Designing a nanobody against a cyanobacterial DUF4160 protein

The target was a DUF4160 domain-containing protein from Cyanobacteriota, possibly one domain of it: MVKVAAFSVAGLTLSFRSRDHPPPHFHVHKLGWWEIRVFIDATVAENKLSYAYKFPKSLPRNFRGLTSDEERLLLIRVLEYREILLAEWMQKVCPSEDVQ

The starting nanobody, numbered sequentially like the target rather than by an antibody scheme: QVQLQESGGGLVQPGGSLRLSCAASGSPVSLYTMGWYRQAPGKQREQVATIYLYNYTDYADSVKGRFTISRDNAKNTVYLQMNSLKPEDTAVYYCNARRPLSPETVSDSWGQGTQVTVSS

In silico complex, binder last:
């Protein structure tokens, strides 16, 4: 697991997995609450945050996921930092040793 | 380094329209997040409208439905169409170009501003 260097968001942990599958994506973890995968190219193509929860929600009935403010902030950051995020993904997730 | 020149400001009656232009030189506007900001006397500069890569747009609540940001890459120019103008829209309007270059470095350029006055 490698931290995303492109940007940070207070209260969230952003990371790449060193062995992961296309399409290019990063993980966002709100400690103790949820983890999502954010799909970089789909987010740009849709002009809307493209993401999936990593774990099924089998948590307490008052559990809540990504807020609207978190979703908007992540969207804006992906749109602004797309080039840096994709370069990072290519360097950290798809090295020549991992492509088979 | 991108350089920005605003134009199109002026005096207009309430309910009127203006179109602001931000002509860019030195770099293509298509590489940047482009924005319009405004500052009224005695107030902080505030975001009015932003256009991101692939034409995602974002607006301040006070201007939604009245203002439209657009980009013409061939003319290297960004526009702000302002309709249904109100006295509270009176401000100096600034064009901004922003591009992250690295995790630590952001290119952030501003124009000189153009005055918009909506007479009550």
């Amino acid at each position: 697991m490698v931290k995303v260097a492109a940007f940070s968001v207070a209260g969230l942990t952003l990371s790449f997995r060193s062995r992961d599958h296309p399409p290019p994506h990063f993980h966002v973890h709100k400690l103790g609450w949820w983890e999502i995968r954010v799909f970089i190219d789909a987010t740009v193509a849709e002009n809307k945050l493209s993401y999936a929860y990593k774990f099924p929600k089998s948590l307490p009935r008052n559990f809540r996921g990504l807020t609207s403010d978190e979703e908007r902030l992540l969207l804006i950051r992906v749109l602004e930092y797309r080039e840096i995020l994709l370069a990072e993904w290519m360097q950290k997730v798809c090295p020549s040793e991992d492509v088979q | 380094q991108v350089q920005l020149q605003e134009s199109g400001g002026g005096l207009v009656q309430p309910g009127g329209s203006l179109r602001l232009s931000c002509a860019a030189s030195g770099s293509p506007v298509s590489l940047y997040t482009m924005g319009w900001y405004r500052q009224a006397p005695g107030k902080q500069r505030e975001q009015v409208a932003t256009i991101y890569l692939y034409n995602y747009t974002d607006y301040a609540d006070s201007v939604k439905g009245r203002f439209t940001i657009s980009r013409d890459n061939a003319k290297n120019t960004v526009y702000l169409q302002m309709n249904s103008l109100k006295p509270e829209d009176t401000a100096v309007y600034y064009c901004n170009a922003r591009r992250p270059l690295s995790p630590e470095t952001v290119s952030d350029s501003w124009g000189q501003g153009t005055q918009v006055t909506v007479s009550s």

Every structure and outcome here came from a structure prediction model, and none has been tested in the laboratory.

1. The first round made the swap P28L in the nanobody's CDR1, and the variant ranked about the same as the starting design. Leucine frees the backbone from proline's ring and offers a larger hydrophobic side chain. The model could not place either version on the target with confidence, so there were no reliable contacts to compare. The starting design remained the current lead.

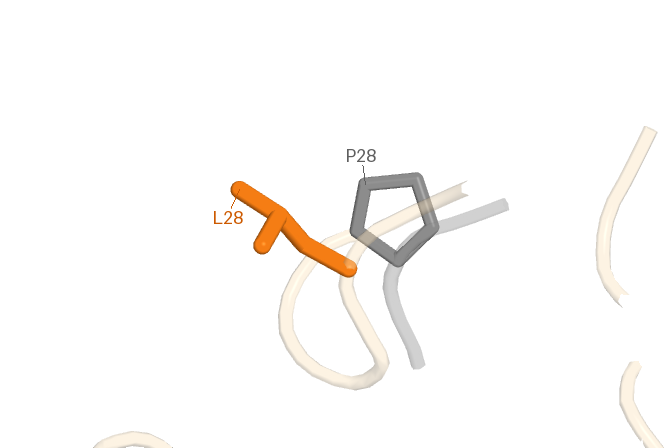
P28L, with no target residue near enough to draw; close-ups show old side chains in gray, new ones in orange and target residues in blue. Throughout, dashed lines are the polar contacts of just the one model drawn; the text goes by what most predictions agree on, which may be fewer bonds.

2. Two CDR2 swaps, Y54F and Y56V, were made together and were predicted to weaken binding. The first removed only a hydroxyl, while the second traded an aromatic ring for a short, branched side chain. The nanobody's placement was uncertain before and after, so the drop could not be traced to a contact or to either swap. Both tyrosines stayed.

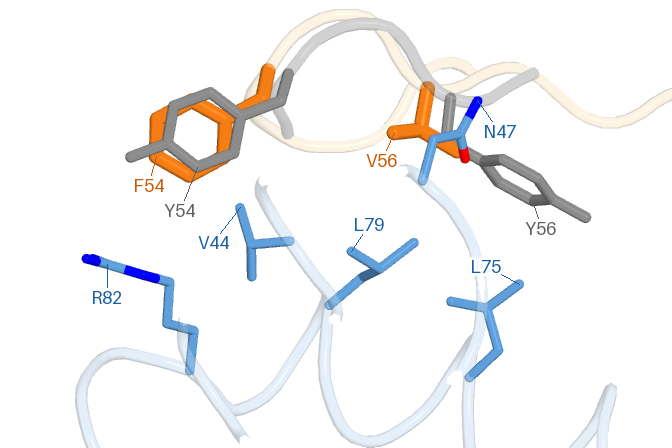
Y54F and Y56V with target residues V44, N47, L75, L79 and R82.

3. With L101K in CDR3, the nanobody was less likely to bind, by the model. A hydrophobic side chain had become a flexible, positively charged one, but without a dependable picture of the complex there was no telling what either faced. The swap was dropped.

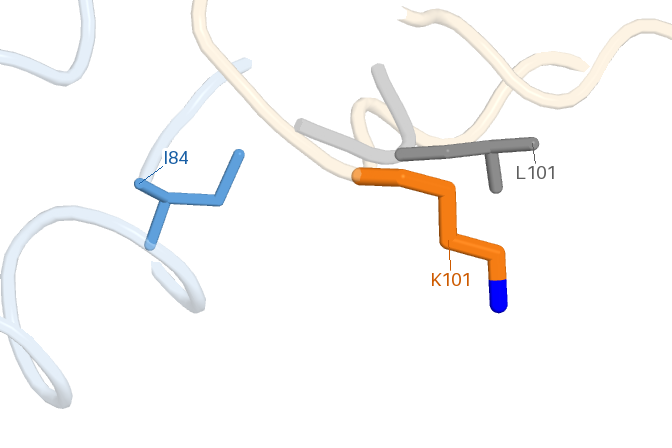
L101K with target residue I84.

4. This round paired Y52N in CDR2 with P103Y in CDR3, and predicted affinity was lower. One loop lost an aromatic ring, and the other gained one at the expense of a rigid proline. The model again settled on no binding mode, leaving the cause open, and the current lead was unchanged.

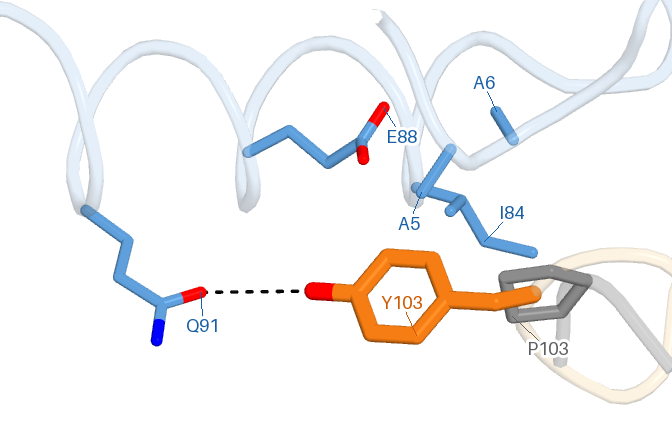
P103Y with target residues A5, A6, I84, E88 and Q91.

5. The adjacent CDR3 swaps R99N and P100S ranked worse than the current lead. Together they replaced a positive charge and a backbone constraint with two small polar residues. Either loss might have mattered, but no trustworthy contacts were available to decide between them. Neither swap was kept.

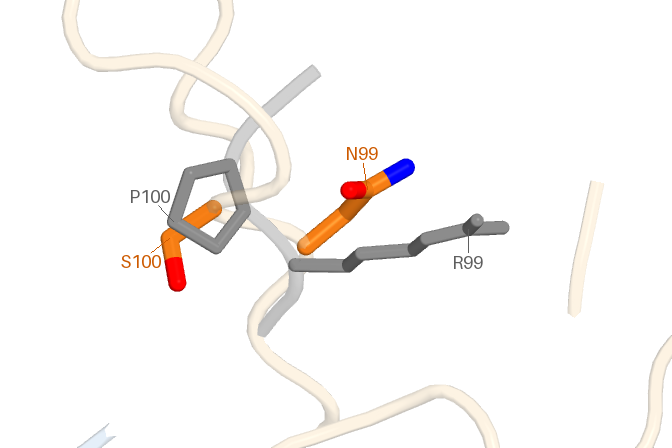
R99N and P100S, with the old binder laid onto the new pose and no target residue within drawing range.

6. R99G, made alone, was predicted to weaken binding. Glycine removes the whole side chain and loosens the backbone. Both variants lacking this arginine had now fallen behind, which suggested that it was useful, although the still uncertain placement revealed no partner for it. The nanobody kept R99.

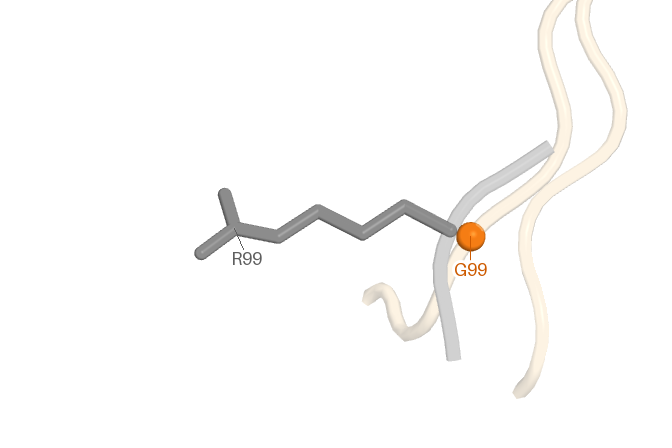
R99G, with the old binder laid onto the new pose and no target residue close enough to show.

7. Combining Y54G in CDR2 with L101W in CDR3 gave a lower predicted affinity. The pair stripped a large side chain from one loop and added bulk to the other. With no reliable complex for either design, the structures offered no explanation, and the starting design was still the current lead.

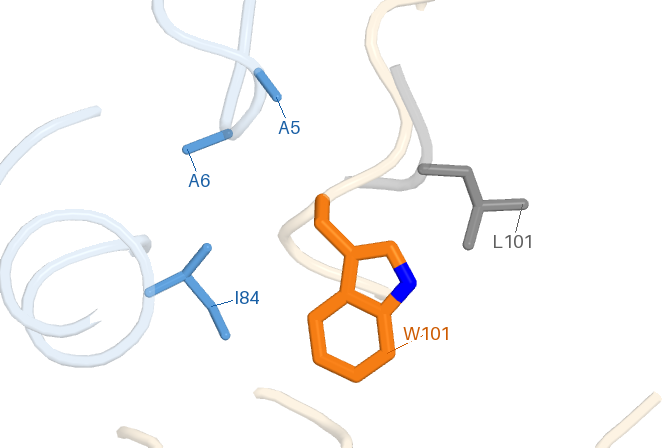
L101W, with the old binder laid onto the new pose, beside target residues A5, A6 and I84.

8. The swap L53P in CDR2 made the nanobody far more likely to bind, by the model. For the first time it had a confident position on the target, with the new proline resting against target E80, a helix residue. Its CDR2 neighbors lay along the same helical stretch: Y52 against target I76 and E80, Y56 against L75 and L79, and Y54 against L79 and R82 as well as V44. One proline contact seemed too little to explain so large a gain. More plausibly, proline's restricted backbone held CDR2 in a shape that presented all three tyrosines to the target. This variant became the current lead.

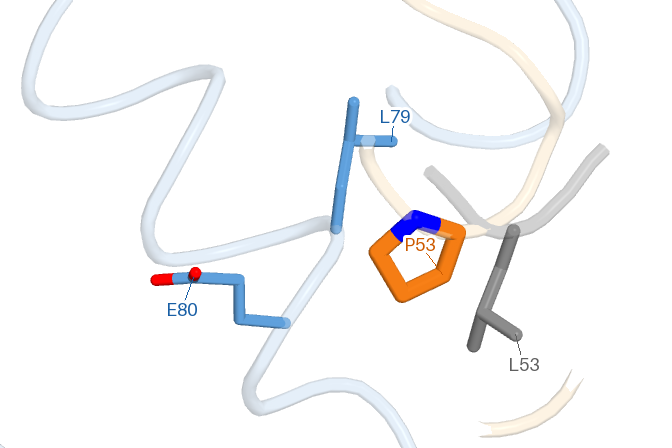
L53P with target residues L79 and E80.

9. Y54I and Y56L were introduced together in CDR2, and the result ranked worse. The nanobody's Y54 had lain against target V44, L79 and R82 and made a backbone hydrogen bond to N47, in a target loop. Isoleucine still touched V44 and N47 but lost that bond and its reach to L79 and R82. At position 56, leucine kept target L75 and picked up R72 and I76, but it too let go of L79. Elsewhere, nanobody T57 gained a backbone hydrogen bond to target R72, and nanobody R99 formed a salt bridge with target E83, yet these did not make up the difference. Broad aromatic rings may cover the patch around L79 better than smaller aliphatic groups do, though the two swaps could not be judged separately. Both were discarded.

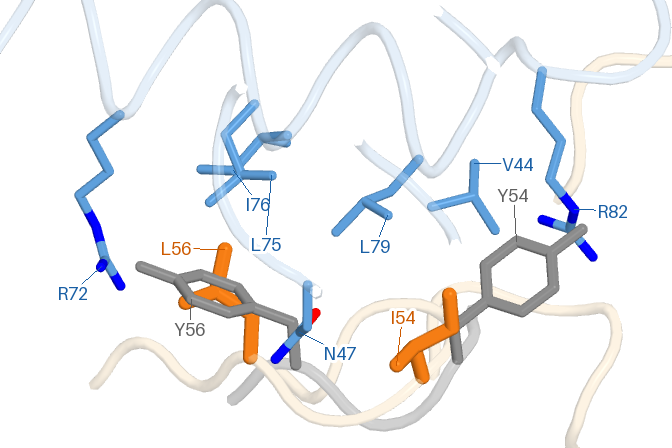
Y54I and Y56L with target residues V44, N47, R72, L75, I76, L79 and R82.

10. P100Y in CDR3 was predicted to weaken binding sharply. The proline had sat against target E80 and Y81, and the tyrosine met the same two residues. The visible loss came three positions along, where nanobody P103 parted from target I84. A likely reading was that P100 shaped the loop, and that a bulkier residue with a freer backbone disturbed the fit further on. The current lead kept its proline.

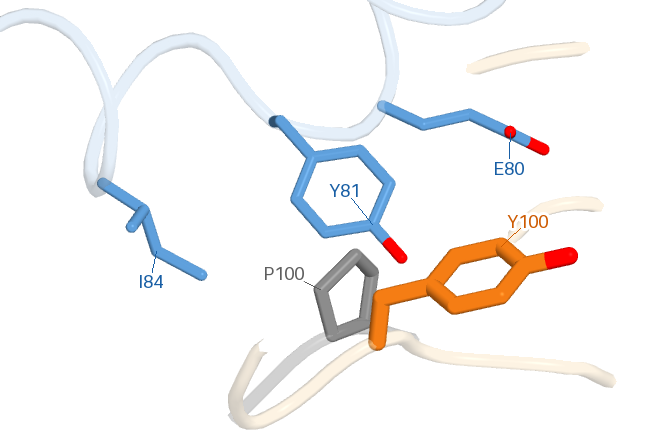
P100Y with target residues E80, Y81 and I84.

11. L101K was tried in CDR3 again, now alongside P53, and predicted affinity was essentially unchanged. Leucine had only grazed target I84, and lysine made no lasting contact at all. This side chain apparently sat at the rim of the interface, where a charge could be left in solvent at little cost. The same swap had ranked worse in round 3, so its effect depended on the design it was made in. The current lead retained L101.

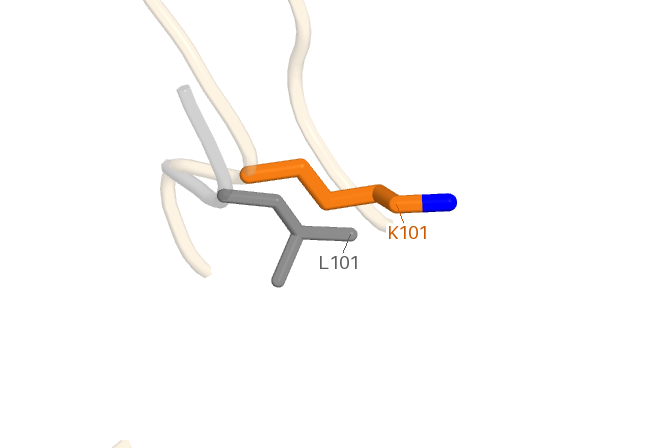
L101K, with no target residue near enough to be drawn.

12. The CDR2 pair Y54I and N55Y left the nanobody much less likely to bind, by the model. Of the target contacts made by Y54, isoleucine held only V44, giving up L79, R82 and the backbone hydrogen bond to N47. The tyrosine at 55 merely brushed target N47, as the asparagine had. The surrounding contacts also shifted: nanobody Y52 reached target L79, Y56 made a backbone hydrogen bond to target N47, and P53 moved from target E80 to R82. Nanobody T33, in CDR1, lost its hydrogen bond to E80 as well. The loop seemed to have slipped out of its seat, loosening the hold on that glutamate. Y54I had now appeared in two weaker-ranking variants, but never alone, so it could not take all the blame. Neither swap was carried forward.

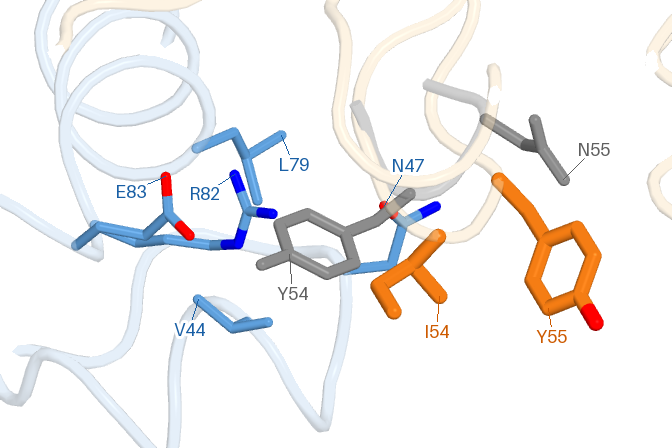
Y54I and N55Y with target residues V44, N47, L79, R82 and E83.

13. After the CDR2 swap P53E, predicted affinity was far lower. Proline had rested on target E80, whereas the glutamate variant could no longer be placed reliably. Bringing one carboxylate near another may have caused repulsion. However, uncharged leucine had also left the placement uncertain, so the explanation that covered both was the loss of proline's hold on the loop's shape. P53 stayed in the current lead.

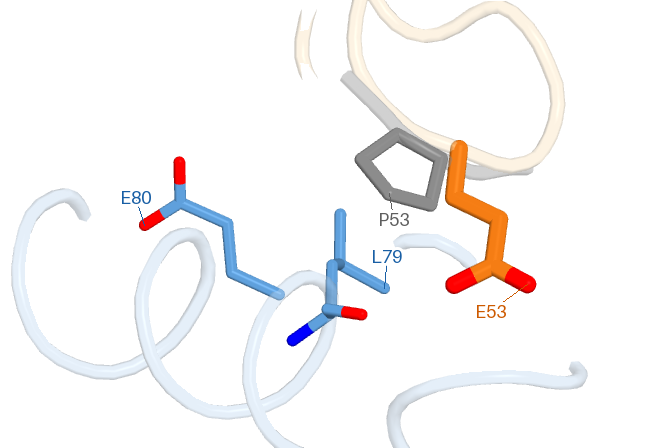
P53E, with the variant laid onto the earlier design's pose, beside target residues L79 and E80.

14. Y52D, also in CDR2, ranked worse. The tyrosine had lain against target I76 and E80. With aspartate the nanobody docked differently, and the new side chain formed a salt bridge with target R37 and touched target A52. A short acidic group was probably a poor substitute for a ring that covered an isoleucine and sat beside a glutamate. The salt bridge belonged to another, less favored binding mode and so added nothing to the earlier interface. The swap was set aside.

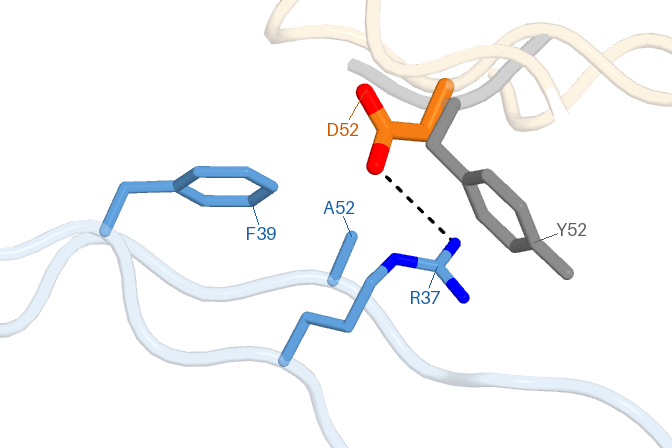
Y52D, with the old binder laid onto the new pose, beside target residues R37, F39 and A52.

15. The model predicted that L101P in CDR3 would weaken binding. The position itself stayed peripheral, going from a light touch on target I84 to light touches on Y81 and I84. Nanobody P103, however, lost its contacts with target I84 and with A5 and A6, in a loop near the target's N-terminus. Since lysine had been tolerated in this design, the trouble was probably proline's effect on the backbone, which may have steered P103 away. The current lead was left as it was.

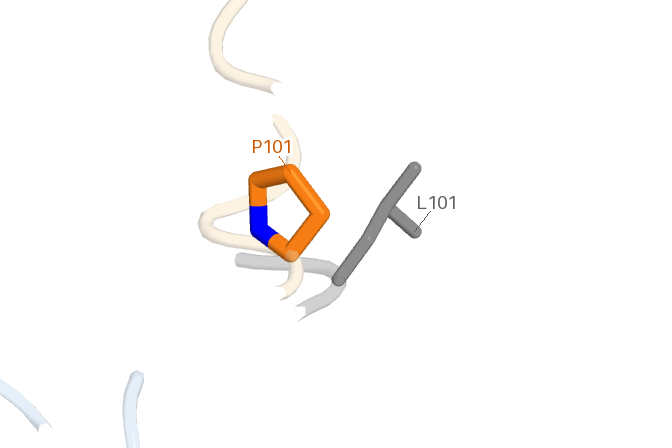
L101P, with no target residue within drawing range.

16. Y52K and Y54F, made together in CDR2, ranked far worse. Y52 had covered target I76 and E80, and Y54 had engaged V44, N47, L79 and R82, but the variant had no dependable position on the target. Lysine might have been expected to pair with E80, yet no such benefit emerged. Losing the ring at 52 was a plausible cause, given that asparagine and aspartate there had also accompanied declines. The missing hydroxyl at 54 could equally have contributed, since Y54F had been part of the drop in round 2. Both tyrosines were retained.

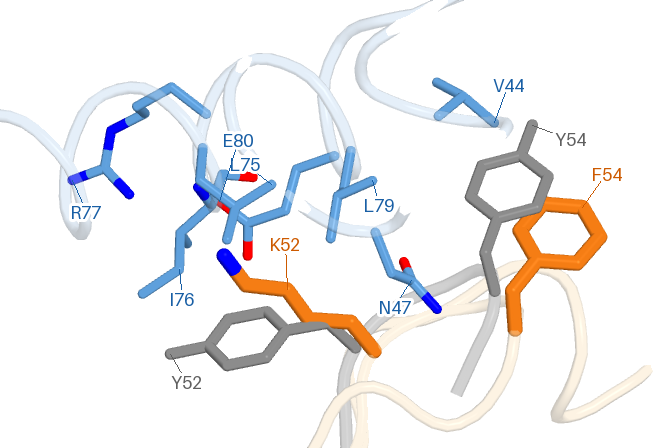
Y52K and Y54F, with the variant laid onto the earlier design's pose, beside target residues V44, N47, L75, I76, R77, L79 and E80.

17. This round combined P28S in CDR1 with V106T in CDR3, and predicted affinity was higher. Neither proline nor serine at 28 made a sustained contact with the target, and threonine at 106 skimmed target Y81 just as valine had. The new contact lay elsewhere, a salt bridge between nanobody R99 and target E83. Two more polar residues outside the core of the interface may have let the loops settle differently, but their own contacts did not explain the gain, and neither could be credited alone. Both were kept, making this variant the current lead.

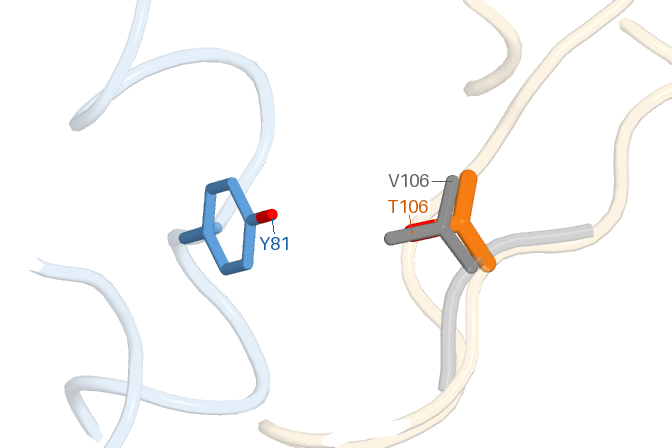
V106T with target residue Y81.

The best design overall was the one from round 17, which carried P28S, L53P and V106T. It ranked far better than the start and had a confidently predicted interface.

Its sequence was: QVQLQESGGGLVQPGGSLRLSCAASGSSVSLYTMGWYRQAPGKQREQVATIYPYNYTDYADSVKGRFTISRDNAKNTVYLQMNSLKPEDTAVYYCNARRPLSPETTSDSWGQGTQVTVSS

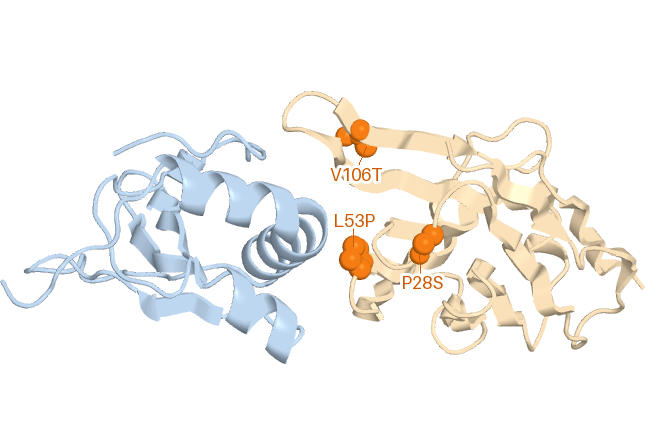
The final complex, with the target in pale blue, the nanobody in pale orange and the side chains that differ from the start as orange spheres.

For this target, the predictions favored a binder that covered the helical surface from L75 to I84 and surrounded E80. CDR2 supplied much of the hydrophobic contact, with proline at 53 against target L79 and E80 and tyrosines around it: Y52 on target I76 and E80, Y54 on V44, L79 and R82 with a backbone hydrogen bond to N47, and Y56 on L75, I76 and L79. The target's acidic residues were met by polar and basic side chains. E80 took a hydrogen bond from nanobody T33 and a salt bridge from R98, neither of which was ever swapped, and E83 paired with R99. In CDR3, the model favored compact prolines at 100, against target E80 and Y81, and at 103, against target A5, A6 and I84.

Nanobody positions 28, 101 and 106 made little or no contact and could accept polar side chains. The predictions argued against replacing P53 or P100, putting a proline at 101, or placing acidic residues at 52 or 53, near target E80. They also disfavored giving up the CDR2 tyrosines, although the evidence for Y54 and Y56 came only from paired swaps.